# Shaping a minibinder for a Dictyoglomus MIP18 family-like protein

How can a small protein cover exposed hydrophobic side chains while accommodating the polar groups beside them? This site on the MIP18 family-like domain-containing protein from Dictyoglomus poses that problem: its loops display phenylalanines and prolines, bordered by glutamines and negatively charged glutamates.

Target sequence: MNLKEAIENKLKEIIDPEVGLDLVTLNTIDKLEVDNDGNVKIVFRPTTPFCPLGIQLALSIKKAVKEIEGVKNVDIEVVDFIFAEQANELLKNQ

Starting minibinder, 79 residues: NPHENYRLLAVVEIDGFRFEFREDEDGDTWLVGFDPRGRERMEIYFYQLFEKGAELSARDLDFLRRMAETAFRYYLANQ

Co-folded model of the target and the binder:
């Protein structure tokens, strides 16, 4: 299993409690890129622009992916979310 | 106003609008926006931004202020 597959499997374990489905099934992961050095880029699109869990789910993604062996850096961008600026600010300080 | 009994976390006033952040019984945060006549114009729910009962730091309050500014700009753009 390569690093990208490990990250995909981890994302499938993160459940949106409002819907009861994982983030991959919900199509909230618009981009997942992993380079040979363990640098990860994720674009997260909450299910709605007003998703009450948008900030907390974004933080959960970063925490979970950073814990995977081989991951060096995680860059998450939240898009199409009213509070994307605030979410992205919190992600940079995590 | 069903939110008025929730614990008040912050108040932000912008151009006569009043934005209240309140903690409900589950510890979740509500942003409620009122126009200058006191009419509710928005209500936004946030799952567990802070631990229930937490005392907010100056940094936390600044974060909430900037959220209110964003909510206000969104309101203006969509009316």
């Amino acid at each position: 299993m390569n690093l990208k597959e490990a990250i995909e499997n981890k994302l499938k374990e993160i459940i949106d409690p409002e819907v009861g489905l994982d983030l991959v099934t919900l199509n909230t992961i618009d981009k997942l890129e992993v380079d040979n050095d363990g640098n990860v880029k994720i674009v997260f699109r909450p299910t709605t622009p007003f998703c009450p869990l948008g900030i907390q789910l974004a933080l959960s993604i970063k925490k979970a992916v950073k814990e995977i062996e081989g991951v060096k850096n995680v860059d998450i961008e939240v898009v199409d979310f009213i509070f994307a600026e605030q979410a992205n600010e919190l992600l940079k300080n995590q | 106003n069903p939110h008025e009994n929730y614990r008040l976390l912050a108040v932000v006033e912008i151009d006569g609008f009043r934005f209240e952040f309140r903690e409900d019984e589950d510890g979740d945060t509500w942003l409620v926006g009122f126009d200058p006549r006191g009419r509710e114009r928005m209500e936004i729910y946030f799952y567990q931004l802070f631990e229930k009962g937490a005392e907010l730091s100056a940094r936390d309050l600044d974060f909430l202020r900037r959220m209110a500014e964003t909510a206000f700009r969104y309101y203006l753009a969509n009316q």

All structures here are predictions, and every shift in binding is computed from them rather than measured. Each mutant is made from the running best and compared with it. Changes are always in the binder, and target residues are marked as such.

## 1. F63E+T70M

Problem: What does F63E+T70M do to the binder helix's grip?

Solution: Predicted affinity decreases sharply, and no reliable pose emerges. Originally, F63 rests against target Q86 and L90, while T70 touches target I82 and F83 and hydrogen-bonds to target Q86. Either the new charge or the added bulk could be responsible.

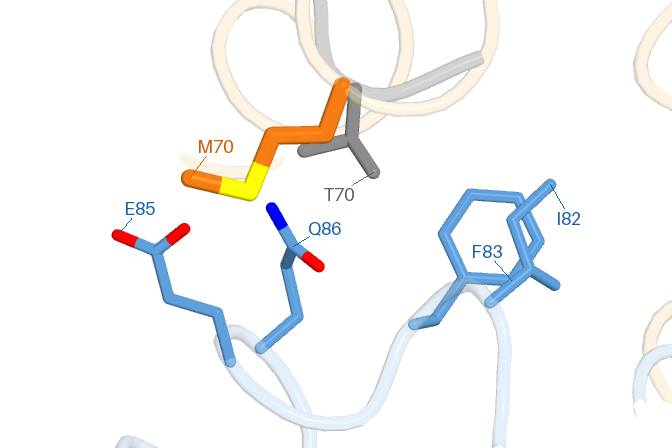
T70M laid onto the earlier design's pose near target I82, F83, E85 and Q86, with the old side chain gray, the new orange and target residues blue. Each close-up shows one of several predicted models, with close polar atoms joined by dashes; some don't hold up in repeat predictions, and the text doesn't count them.

## 2. F46M+R59E

Problem: How does F46M+R59E fare?

Solution: Predicted affinity increases, making this the running best. Strand residue 46 still meets target F83, perhaps fitting better as a flexible methionine, although T70 loses touch with target I82. Helix residue 59 has no lasting target contact in either form. This pair alone cannot assign credit.

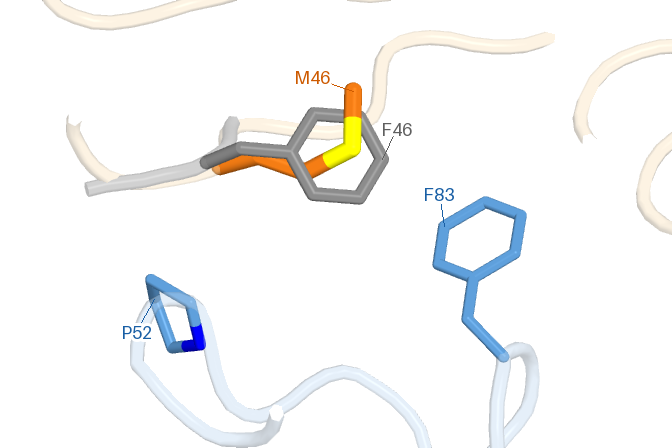
F46M beside target P52 and F83.

## 3. M46L+T70D

Problem: What follows from M46L+T70D?

Solution: A large decrease in predicted affinity leaves the binder without a dependable placement. M46 had touched target F83, and T70 had hydrogen-bonded to target Q86. Branched leucine may fit poorly, or aspartate may be unwelcome near the target's acidic helix.

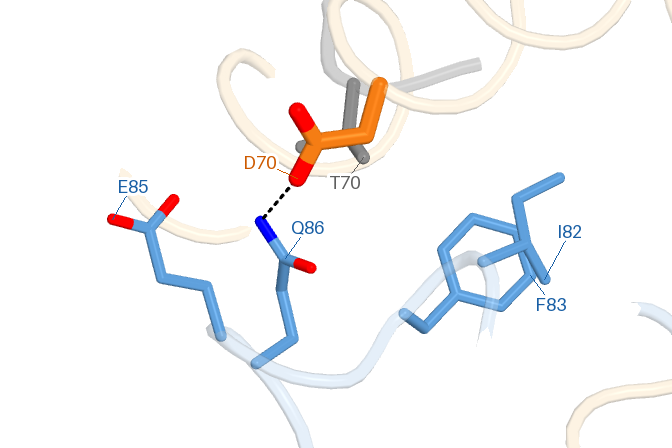
T70D near target I82, F83, E85 and Q86.

## 4. I44M+A71V

Problem: Does I44M+A71V suit the hydrophobic patch?

Solution: Predicted affinity decreases. Both positions keep touching target F83, but strand residue 44 trades target F50 for P52. M46 shifts from target F83 to P52, Y45 loses target P52, and R73 loses its salt bridge to target E85. The new shapes seem to disturb their neighbors.

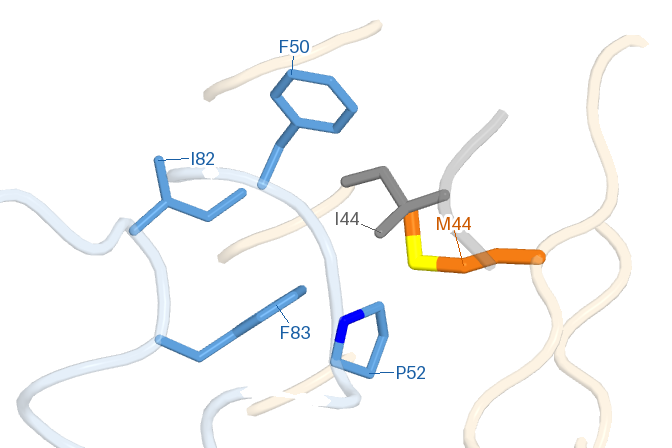
I44M among target F50, P52, I82 and F83.

## 5. M46F

Problem: What if M46F restores the original ring?

Solution: The reversal decreases predicted affinity, even though residue 46 keeps target F83 and T70 regains target I82. Because E59 stays, this isolates a preference for methionine at 46, possibly a matter of shape.

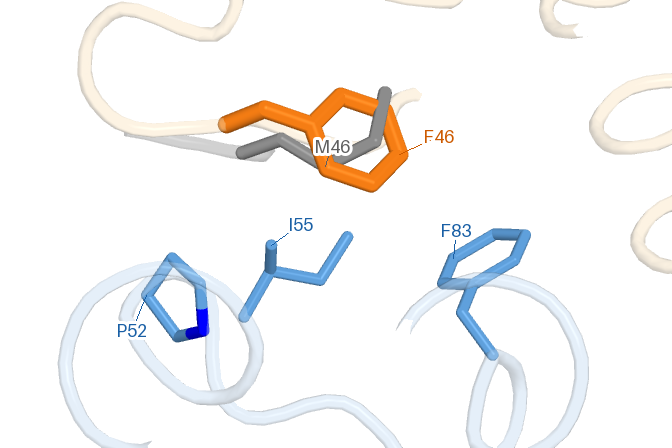
M46F beside target P52, I55 and F83.

## 6. R73P+Y74L

Problem: How does the helix respond to R73P+Y74L?

Solution: Predicted affinity decreases steeply, and the pose becomes uncertain. R73 had paired with target E85, and Y74 had covered target F50 and I82. Proline removes the charge and may distort the helix, though leucine's share is unknown.

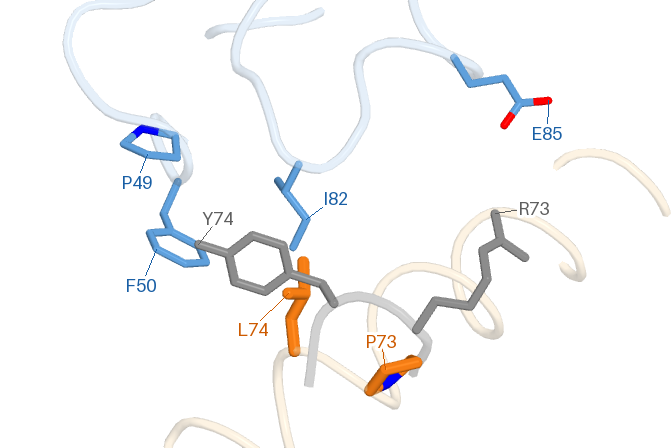
R73P and Y74L near target P49, F50, I82 and E85.

## 7. Y47D

Problem: What happens when Y47D puts an acid in the binder's loop?

Solution: There is a decrease in predicted affinity. D47 keeps tyrosine's contact with target L53, touches target Q56 and adds a backbone hydrogen bond to target P52. These gains do not explain the result; partly burying a charge may cost more than they return.

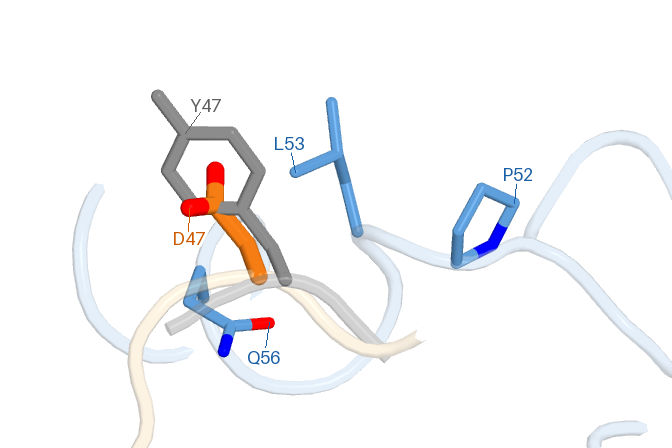
Y47D beside target P52, L53 and Q56.

## 8. T70S

Problem: Does removing a methyl group through T70S matter?

Solution: It increases predicted affinity, and S70 joins the running best. The hydrogen bond to target Q86 survives, while L31 now reaches target F83 and Y74 reaches target P49. The smaller side chain may let the surfaces settle closer.

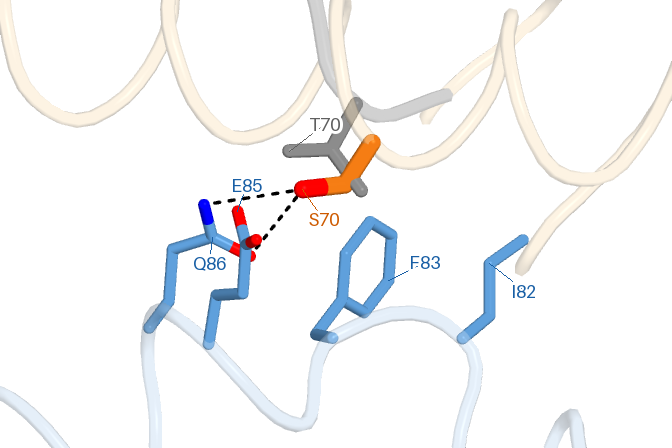
T70S near target I82, F83, E85 and Q86.

## 9. F63G

Problem: What is the effect of F63G?

Solution: Predicted affinity decreases greatly, with no trustworthy pose. Glycine removes the ring that lay against target Q86 and L90 and tends to loosen helices, so both packing and folding may suffer.

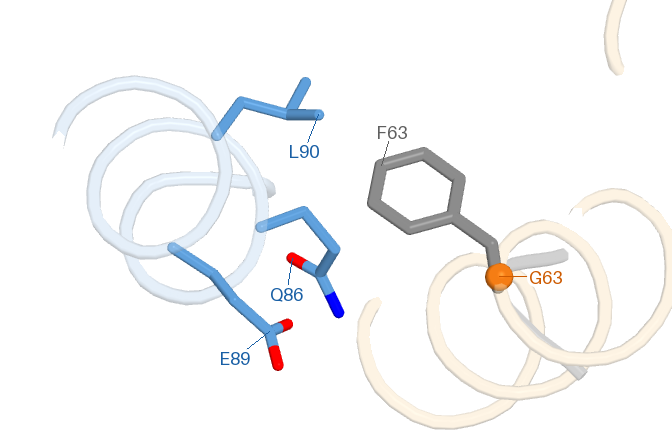
F63G opposite target Q86, E89 and L90.

## 10. Y47L+R66L

Problem: How do the leucines of Y47L+R66L perform?

Solution: They bring a steep decrease in predicted affinity and an unresolved pose. In the running best, Y47 touches target E18, P52 and L53, hydrogen-bonding to E18 and the P52 backbone. R66 makes a backbone hydrogen bond to target Q86 and a salt bridge with target E89. Leucine offers neither hydroxyl nor charge, and either change could contribute.

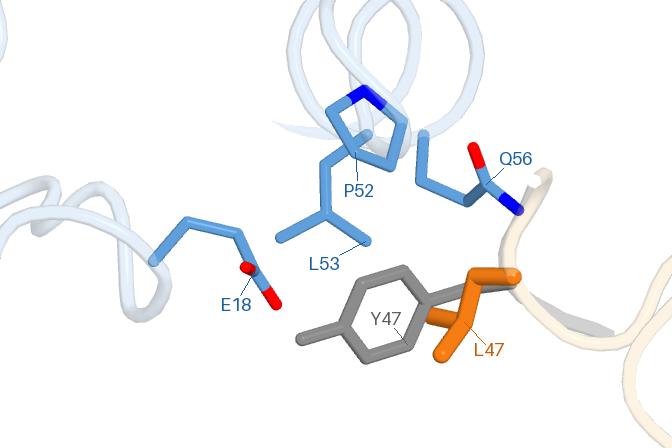
Y47L among target E18, P52, L53 and Q56.

## 11. Y74V

Problem: What does shrinking a helix residue through Y74V do?

Solution: Predicted affinity holds about level, and Y74 stays. Valine keeps target I82 but gives up target P49 and F50, suggesting that the ring's longer reach adds little.

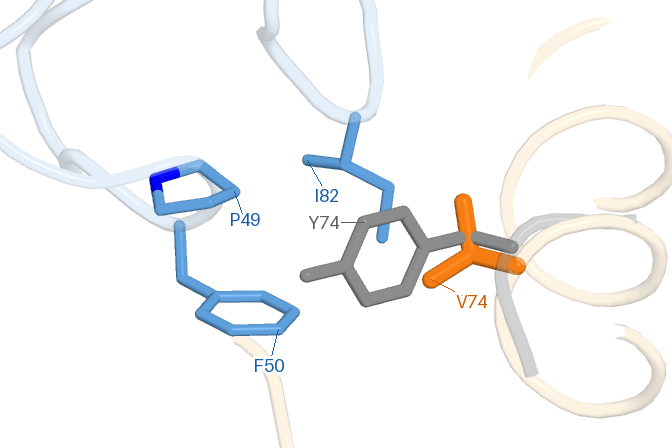
Y74V near target P49, F50 and I82.

## 12. Q48V+R66Q

Problem: Where does Q48V+R66Q lead?

Solution: Predicted affinity is essentially unchanged, and neither change is kept. Backbone hydrogen bonds persist from loop residue 48 to target Q56 and from helix residue 66 to target Q86. The salt bridge to target E89 disappears, so it seems dispensable in this pairing.

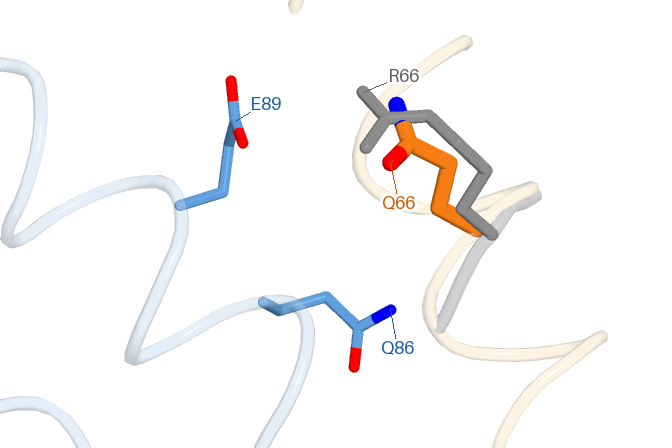
R66Q beside target Q86 and E89.

## 13. M67L

Problem: How does M67L compare with the running best?

Solution: This swap decreases predicted affinity. Both side chains reach from the helix to target F83 and Q86, so the contacts offer no explanation. Unbranched methionine may simply fit more closely.

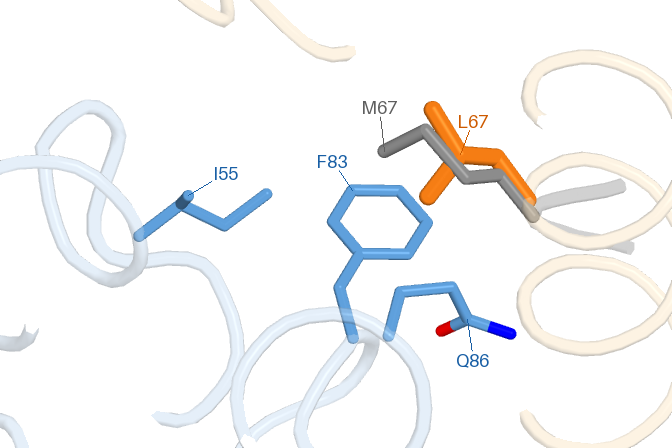
M67L near target I55, F83 and Q86.

## 14. Y45I+A54M

Problem: What comes of Y45I+A54M?

Solution: An increase in predicted affinity carries both changes into the running best. Strand residue 45 still lies against target P52, and loop residue 54 forms no persistent target contact before or after. Q48 gains packing against target Q56, while Y47 loses its hydrogen bond to target E18. Neither change can be credited alone.

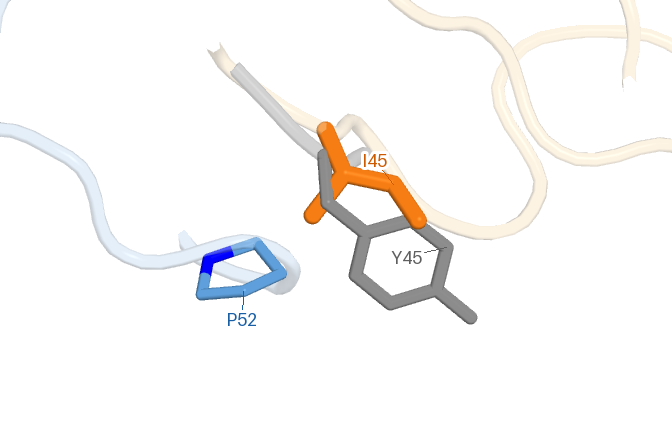
Y45I beside target P52.

## 15. M46L+S70D

Problem: How does M46L+S70D behave in this background?

Solution: Predicted affinity decreases sharply. L46 keeps target F83 and adds a backbone hydrogen bond to target Q56. D70 still bonds to target Q86 but sits near target E85, suggesting charge repulsion. Despite new contacts elsewhere, I45 loses target P52 and Y47 loses its backbone bond there. As in mutant 3, leucine and aspartate arrive together, so the cause stays uncertain.

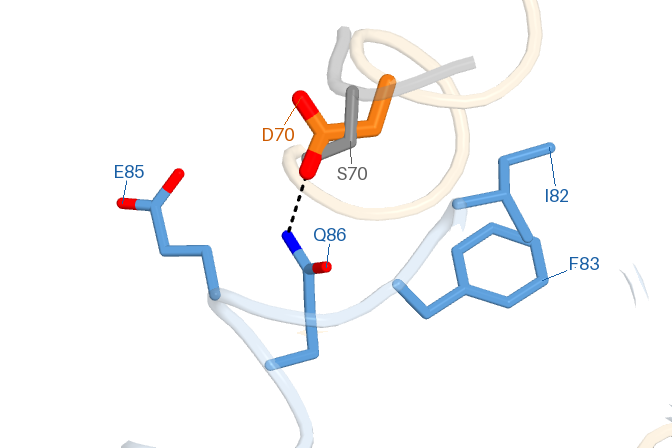
S70D near target I82, F83, E85 and Q86.

## 16. D15E

Problem: Does lengthening a loop side chain through D15E make a difference?

Solution: Predicted affinity stays much the same, and D15 remains. Neither acid consistently touches the target, which fits the neutral outcome.

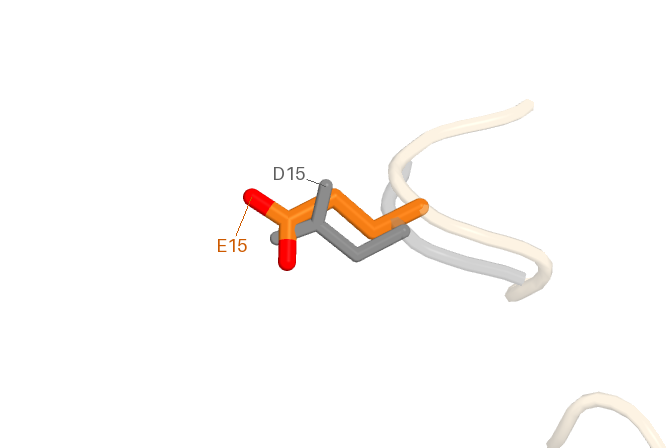
D15E, with no target residue close enough to be drawn.

## What this target wants

The overall best carries Y45I+F46M+A54M+R59E+T70S, with a confidently modelled interface and a large increase in predicted affinity over the start.

Final sequence: NPHENYRLLAVVEIDGFRFEFREDEDGDTWLVGFDPRGRERMEIIMYQLFEKGMELSAEDLDFLRRMAESAFRYYLANQ

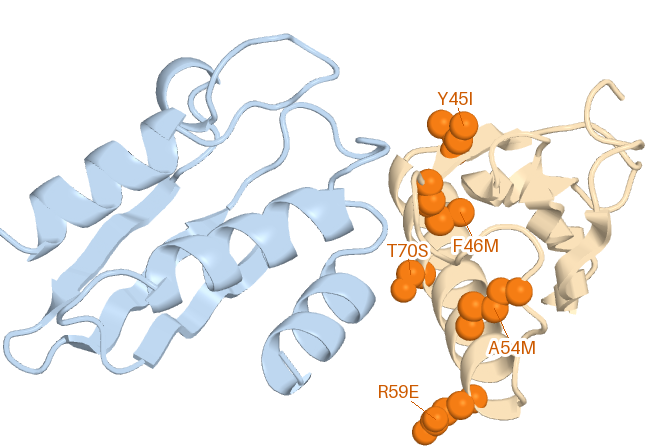
The final complex, with the target pale blue, the binder pale orange and side chains that differ from the start as orange spheres.

The predictions favor a hydrophobic cluster around target F83, built from binder L31, I44, M46 and M67. Shape appears to matter: methionine outperforms phenylalanine at 46 and leucine at 67. They also favor keeping the rings of F63, against target Q86 and L90, and Y47, against target P52 and L53, with I45 alongside.

At the polar edge, the favored design places a small serine at 70 to hydrogen-bond with target Q86 and keeps R73 opposite target E85. Position 74 tolerates valine, and Q48V+R66Q is tolerated as a pair.

The predictions argue against glycine at 63 and aspartate at 47. With less certainty, because these come only in paired changes, they also discourage an acid at 63, acidic or bulky residues at 70, and proline within the helix.